Shaping a nanobody against an MD-2-related lipid-recognition domain

How does a binder grip a surface made of exposed strands and a greasy loop? Oily and aromatic side chains need to be covered, backbone groups need hydrogen-bond partners, and the charges scattered among them resist being buried alone. That is the problem posed by this site on the MD-2-related lipid-recognition domain-containing protein of Anaeramoeba flamelloides. All the structures and binding effects here are computed rather than measured, so they may be mistaken.

The target sequence, possibly one domain of the protein, is: MFRLFLISLILVSSVFSQEWEICDKTIDYELTLQNVTISPDPPRVGRDVTIKLEGELIKIVDGGSVNILIKYDGATIYNRESELCSDPDDFPCPHPQGKVKFHKSLQIPSFAPAGTYSGQISITDQDNDAPIICFKYDMPVVN

The starting nanobody is: QVQLQESGGGLVQAGGSLRLSCAASGNTDGMLMTGWYRQAPGKEREFVAAIIFRGWTKYADSVKGRFTISRDNAKNTVYLQMNSLKPEDTAVYYCASGFDGYWGQGTQVTVSS

Computed backbone of the complex, before any changes:
């Protein structure tokens, strides 16, 4: 069994947040987020990157919006809003209460610098703009 | 969500100069990474130049020293100054926003020998 976790926890206090963290833990989100994965890991300049989330919805969802915000070195380099239900391969609507999987893909431009990108995904329900989920993640992009 | 419009292409003799413009409108968040690509007939689209946040620039080897990319943030416009043009620079030139995947319609550059 690796003892590397003890050293990593001491040296890199952000290890728990490298993959993902909830934007505001005081909000009752409609989705209980269980896991986030980035593929490929690490992402590569000039290639596609896919983010997948898994969790549990506490209610049916039949519409909403997705905002994706990406920063690099404190600068906003991507900020786009789209309809949650526009691509059933990403998120099939209506979505019943229970287990949910969601994914999004972006192409990393071939001229993008390598390094860590900060991402945030916010999903809101069309029903009174209720928050479905908001989480942050770091994306260590390599050449 | 963002609209890109290239302009400034045309016919020019070898050794001449052109200045291309890429004007952005709509949601211009993220225009801090803007690139130029070109595609000659029968060839794959290739990278030409990019301007990255804080004014950092990247160039293809084939255009270094001849082309200069710049940005006017007030106008949401990126420029490509092309000097010492060669017949092999003949192509349709496209600008692209970084992660958006949006492309302009392209502008033709033709360099006669």
């Amino acid at each position: 069994m690796f003892r590397l976790f003890l050293i990593s926890l001491i040296l890199v206090s952000s290890v728990f947040s490298q993959e993902w963290e909830i934007c505001d833990k005081t909000i009752d989100y409609e989705l209980t987020l269980q896991n986030v994965t980035i593929s490929p890991d690490p992402p590569r300049v000039g290639r596609d990157v896919t983010i997948k989330l898994e969790g549990e919805l506490i209610k049916i969802v039949d519409g909403g919006s997705v905002n994706i915000l990406i920063k690099y070195d404190g600068a906003t380099i991507y900020n786009r809003e789209s309809e949650l239900c526009s691509d059933p391969d990403d998120f099939p609507c209506p979505h019943p209460q229970g287990k949910v999987k969601f994914h999004k893909s972006l192409q990393i431009p071939s001229f993008a610098p390598a390094g860590t990108y900060s991402g945030q995904i916010s999903i809101t329900d069309q029903d009174n703009d209720a928050p479905i989920i908001c989480f942050k993640y770091d994306m260590p992009v390599v050449n | 969500q963002v609209q890109l419009q290239e302009s400034g292409g045309g016919l020019v003799q070898a050794g001449g100069s052109l200045r291309l413009s890429c004007a952005a409108s709509g949601n211009t968040d993220g225009m801090l990474m803007t690139g130029w690509y070109r595609q000659a007939p029968g060839k794959e689209r290739e990278f030409v130049a990019a301007i990255i946040f804080r004014g950092w620039t990247k160039y293809a080897d084939s255009v270094k020293g001849r082309f200069t990319i710049s940005r006017d943030n007030a106008k949401n416009t990126v420029y490509l100054q092309m000097n010492s043009l060669k017949p092999e620079d003949t192509a349709v030139y496209y600008c692209a926003s970084g992660f958006d995947g949006y492309w302009g319609q392209g502008t033709q550059v033709t360099v006669s020998s």

Residues are numbered sequentially along each chain, without an antibody numbering scheme. The site takes in the target's strand residues A75 to R80 and its loop from P109 to P113. The nanobody meets it with its three binding loops, CDR1, CDR2 and CDR3, and part of its framework. Every substitution is in the nanobody, and each design is built on and compared with the running best, initially the starting sequence.

What does R54S do in CDR2, where the arginine forms a salt bridge with the target's D73? Predicted binding is improved, and the substitution is kept. Serine only grazes D73. The binder's I52 gains contact with target Y72 and its W56 with target P113, while its F53 leaves Y72 and D73. An exposed salt bridge is often worth little, and a smaller residue may let the loop settle differently.

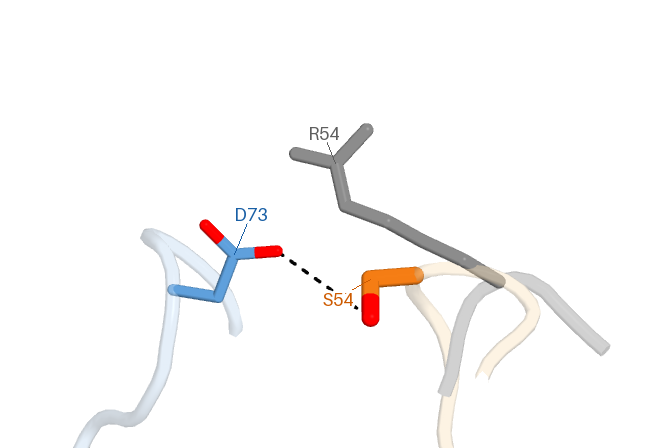
R54S beside the target's D73, with the old side chain in gray, the new one in orange and target residues in blue. Dashes in these pictures mark polar contacts in a single prediction; some don't hold up in repeat predictions, and the text doesn't count them.

How about G30N/G98L? G30 in CDR1 lies lightly against the target's I77 to R80, and G98 in CDR3 brushes its P109 and F111. Predicted affinity is much lower, and the pair is dropped. The complex cannot be modelled reliably, so there are no new contacts to read. Glycine fits tight spaces and unusual backbone angles, and either replacement might upset that.

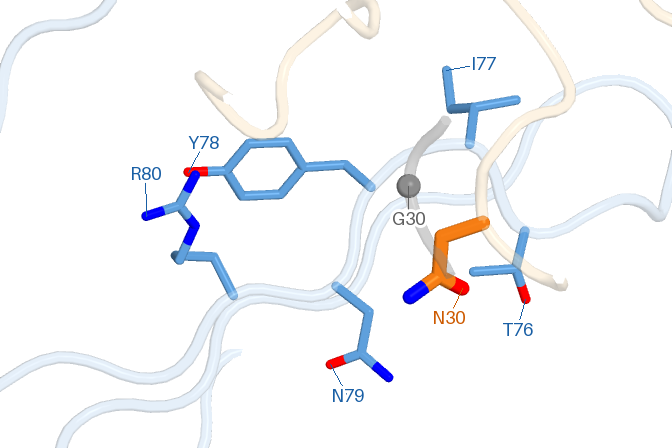
G30N with target residues T76 to R80.

What follows from F53R, which replaces a CDR2 ring resting on the target's A75? This is expected to enhance affinity, and it joins the running best. The arginine finds no lasting partner. In CDR1, L32 gains contact with target I77, although N27 and D29 each give up a hydrogen bond, and I52 in CDR2 leaves target Y72. These contacts do not readily explain the gain.

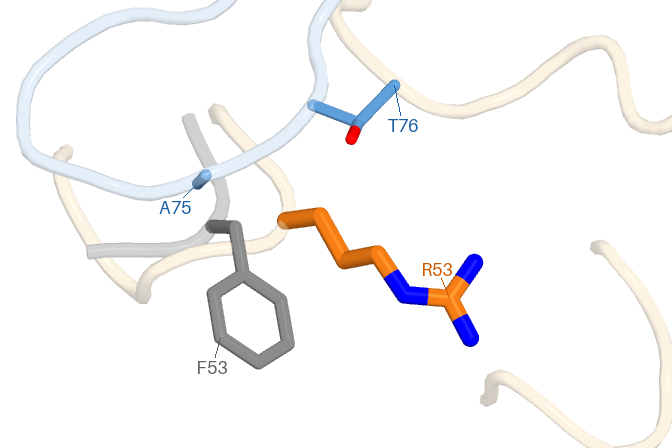
F53R near the target's A75 and T76.

What happens with F99Y? This CDR3 phenylalanine nestles among the target's I70, I77, Y78, L106, I108, P109 and Y117. The substitution is predicted to be very harmful, so F99 stays. No dependable binding geometry emerges. Tyrosine adds only a hydroxyl, which suggests that this largely hydrophobic pocket lacks either the room or a partner for it.

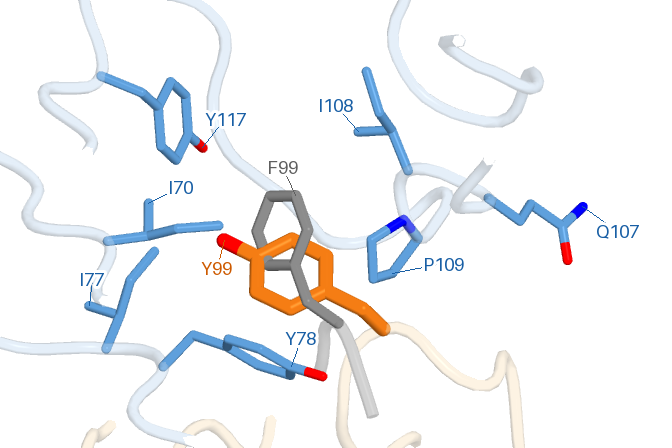
F99Y among target residues including I70, I77, Y78, I108 and Y117.

And T28I/R53Y/F99L? T28 in CDR1 skims the target's R80, R53 has no regular partner, and F99 occupies the pocket. The combination is expected to hurt and is set aside. I28 now leans on R80, while Y53 hardly reaches target A75 and T76. L99 keeps target Y78 and I108 and makes a backbone hydrogen bond with Q107, but loses the rest of the pocket. Poorer filling is a plausible cause, though the three changes cannot be separated.

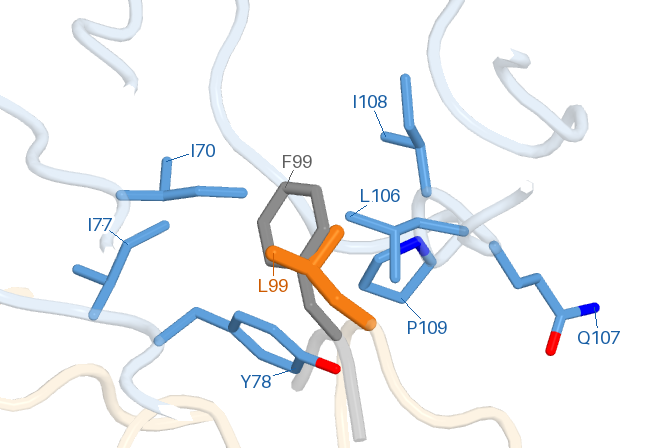
F99L with target residues including I70, Y78, Q107 and I108.

Where does L32V/A96S/G98V lead? L32 lies along the target's T76, I77 and Y78, while in CDR3 A96 just reaches its F111 and G98 its P109 and F111. Predicted binding is sharply reduced, and the running best stands. The model gives no trustworthy arrangement of the two chains. This is another poor result with a side chain at position 98, though the other substitutions could be responsible.

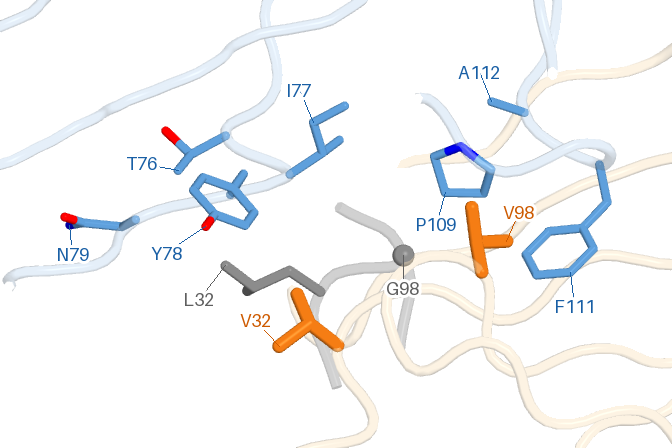
L32V and G98V with target residues including T76, I77, Y78, P109 and F111.

What is the effect of A50G, at a CDR2 position whose methyl group touches the target's F111? Predicted affinity is lower, so alanine remains. Glycine scarcely reaches the ring, and framework Y37 also loses its contact there. The binder's W56 picks up F111 and its M33 gains target P109, apparently without making up the loss. The methyl probably completes a snug seat for F111.

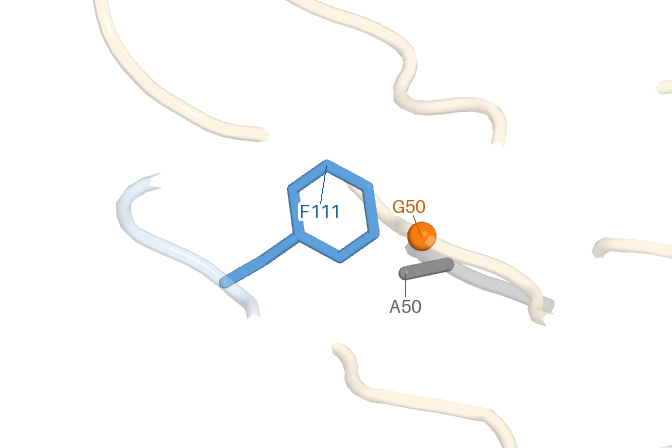
A50G next to the target's F111.

How does S54F/S97G/G98R fare? S54 has only slight contact with the target's A75, S97 in CDR3 with its F111, and G98 with its P109 and F111. The design is expected to reduce affinity greatly and goes no further. Its placement on the target is too uncertain to interpret. Leucine, valine and arginine at 98 have now all accompanied this result, hinting that glycine is needed, but none was tested alone.

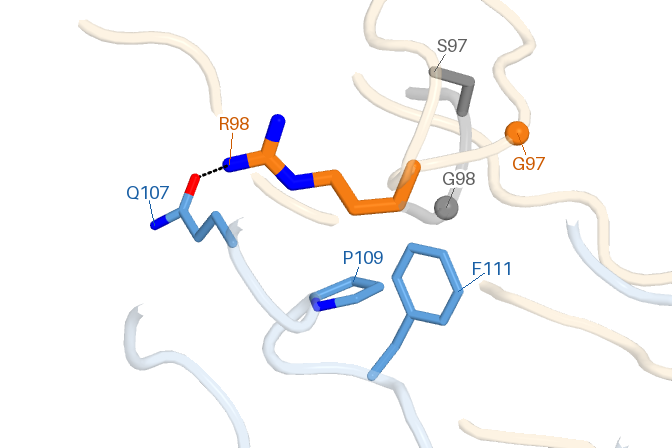
G98R and S97G with the target's Q107, P109 and F111.

What comes of T28E/G30A, at two CDR1 positions that brush the target's R80? The pair is predicted to be helpful and is carried forward. E28 makes no persistent contact, A30 still only grazes R80, and the binder's M33 gains target P109. Glutamate might attract R80 from a distance, or alanine might steady the loop, but the contacts settle neither idea.

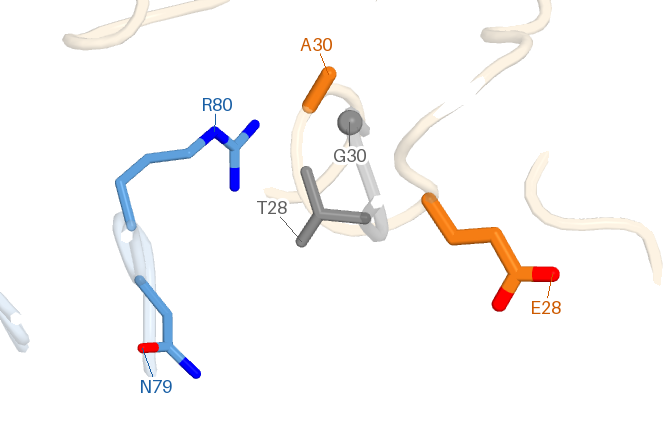
G30A and T28E near the target's N79 and R80.

What about F99D, which exchanges the ring in the target's I70, I77 and I108 pocket for an acid? It is expected to hurt badly and is discarded. D99 keeps target Y78 and forms a salt bridge with R80, but abandons the other pocket residues. An ion pair at the surface seems a poor trade for buried hydrophobic contact.

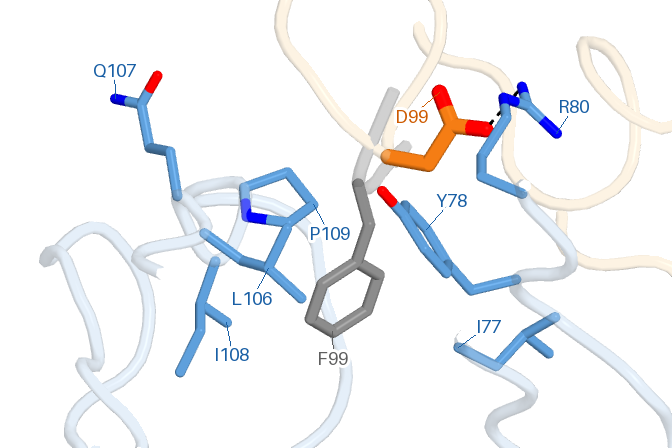
F99D with target residues including I77, Y78, R80 and I108.

How does CDR1 respond to M31L/L32G? M31 has no consistent target contact, while L32 rests on the target's T76 and I77. Predicted affinity is higher, and both substitutions are kept. L31 still has no partner, and G32 only skims the strand. However, the binder's N27 and D29 form hydrogen bonds to target N79, and D29 meets T76, while framework Y37 loses its bond to target S110. Less bulk may let CDR1 lie better along the strand, though L31 could contribute too.

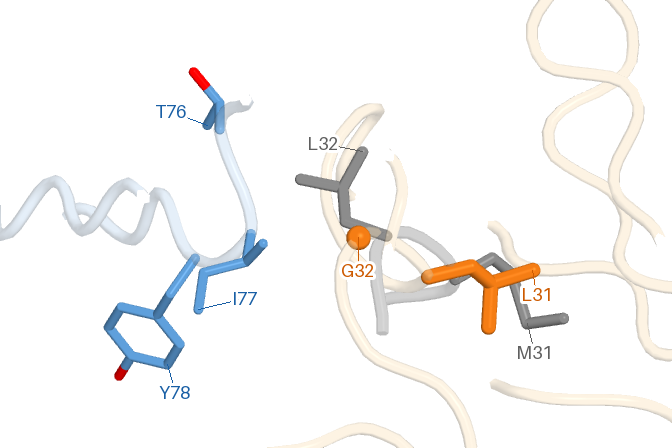
L32G and M31L beside the target's T76, I77 and Y78.

What does G32A/R53F/F99N bring? G32 is close to the target's T76 and I77, R53 by now touches its A75 and hydrogen-bonds to the T76 backbone, and F99 fills the pocket. Predicted binding is strongly reduced, leaving the running best in place. A32 meets I77, and F53 keeps A75 without the hydrogen bond. N99 touches target Y78 and bonds to the I77 backbone, leaving most of the pocket empty, while the binder's D29 loses T76 and N79. Losing the ring at 99 is a likely cause, perhaps compounded by the other changes.

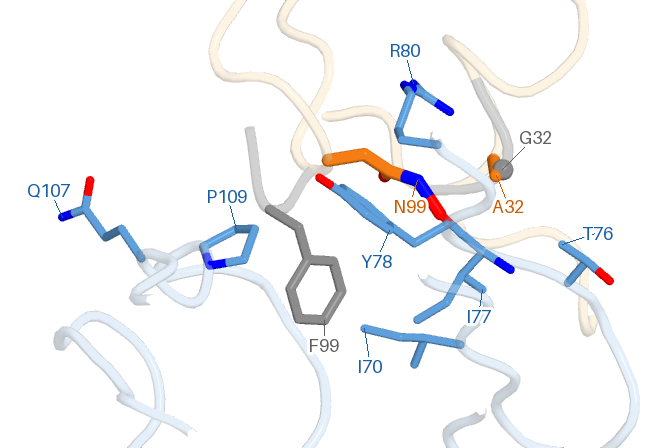
F99N and G32A with target residues including I70, T76, I77 and Y78.

What of M33L, where a CDR1 methionine spans the target's I77, P109, F111, A112 and Y117? The substitution is predicted to be harmless but offers no clear gain, so methionine stays. Leucine holds P109, F111 and A112 and lets go of I77 and Y117. The binder's I52 takes up contact with I77, which may compensate.

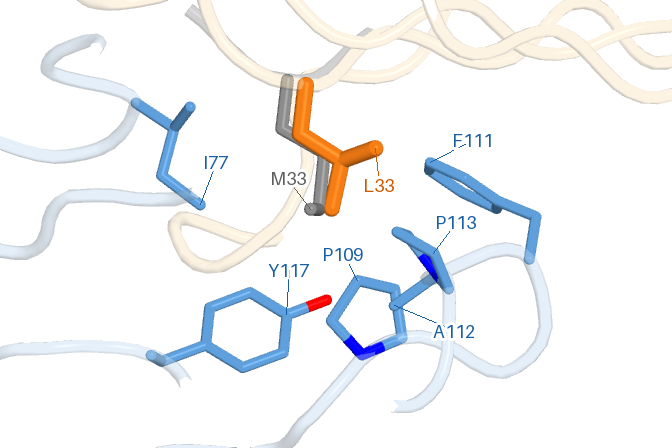
M33L with target residues including I77, P109, F111, A112 and Y117.

What does Y102D do at the end of CDR3, where tyrosine only just reaches the target's R80? Predicted binding is essentially unchanged, and the design is not adopted. D102 forms a salt bridge with R80, and framework V2 also touches that arginine. But the binder's D100 gives up its own bridge to R80 and its contact with target Y78, turning to L106 and Q107. One salt bridge appears simply to replace another.

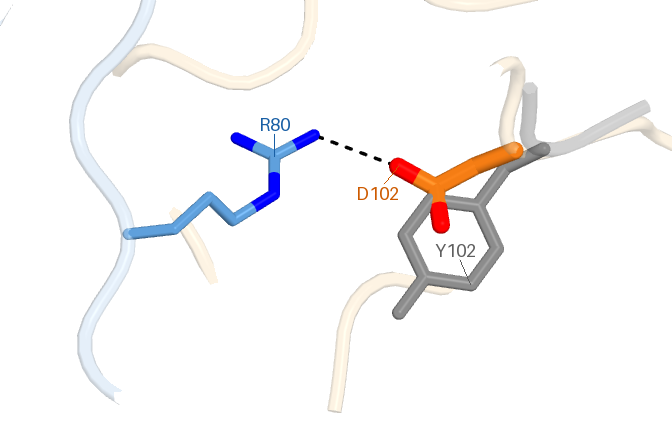
Y102D beside the target's R80.

How does M33W/W56L/F99L turn out? M33 spans the target's strand and loop, W56 in CDR2 rests on its P113, and F99 sits in the pocket. Predicted affinity is far lower, and none of these is retained. W33 and L56 reach the same target residues as their predecessors, whereas L99 keeps only Y78 and P109. An underfilled pocket is again the natural suspect, though a bulky W33 or smaller L56 may add to the cost.

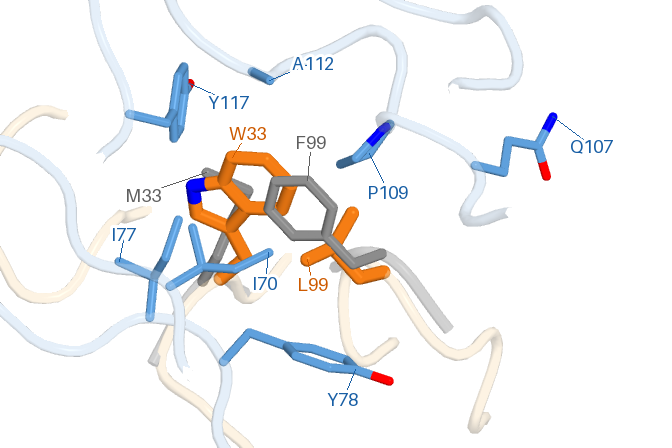
M33W and F99L with target residues including I70, I77, Y78, P109 and Y117.

And M33I/G101L/Y102D? M33 touches the target's I77, Y117 and loop, G101 in CDR3 has no stable contact, and Y102 grazes its R80. This combination is expected to help and becomes the running best. I33 loses Y117 but keeps its other partners and makes a backbone hydrogen bond with I77. L101 covers target P109 and F111. D102 again takes R80 from the binder's D100, which now lies near the like-charged target D48. Since Y102D alone made little difference, the gain probably involves I33, L101 or both.

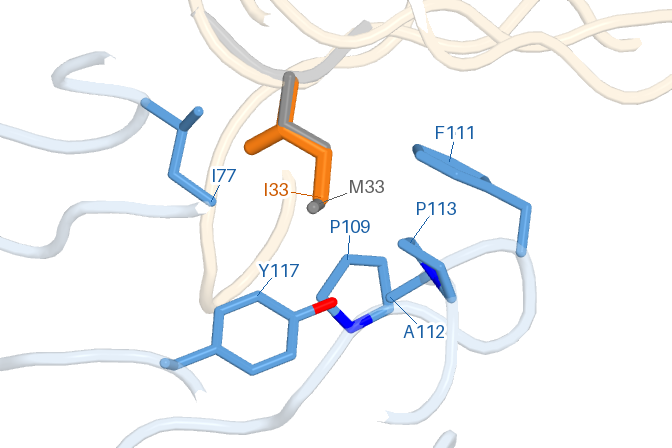
M33I with target residues including I77, P109, F111 and A112.

That design is the best overall, carrying T28E/G30A/M31L/L32G/M33I/F53R/R54S/G101L/Y102D. Its predicted binding is much improved over the start, and its interface is modelled with confidence.

The final sequence is: QVQLQESGGGLVQAGGSLRLSCAASGNEDALGITGWYRQAPGKEREFVAAIIRSGWTKYADSVKGRFTISRDNAKNTVYLQMNSLKPEDTAVYYCASGFDLDWGQGTQVTVSS

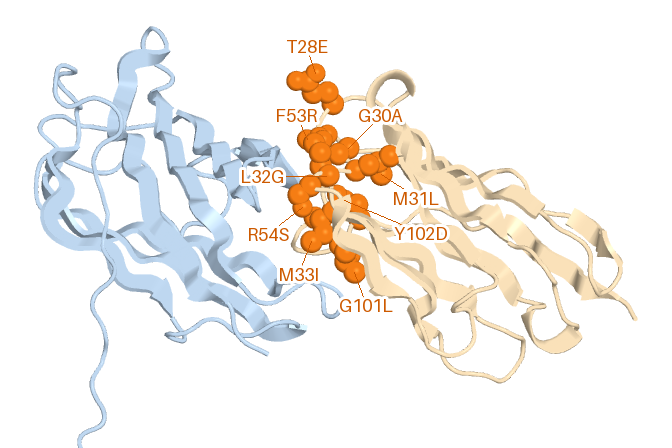
The whole final complex, with the target in pale blue, the binder in pale orange and side chains that differ from the start as orange spheres.

The predictions favor, above all, phenylalanine at binder position 99, filling the pocket around the target's I70, I77, Y78 and I108. Every design with a smaller, polar or hydroxyl-bearing replacement is expected to bind less well. They also favor a hydrophobic surround for the target's F111, supplied by the binder's Y37, F47, A50, I33 and L101, with the methyl of A50 worth keeping and a medium-sized aliphatic residue at 33.

At the edges, the favored design is more polar: binder N27 and D29 hydrogen-bond to target N79, an acid in CDR3 pairs with target R80, and CDR2 has arginine at 53 and a small serine at 54. Small residues at binder positions 30 and 32 and glycine at 98 look safest, though that evidence comes from combined substitutions. The predictions argue against trading hydrophobic burial for a salt bridge, or counting on a new ion pair that merely displaces an existing one.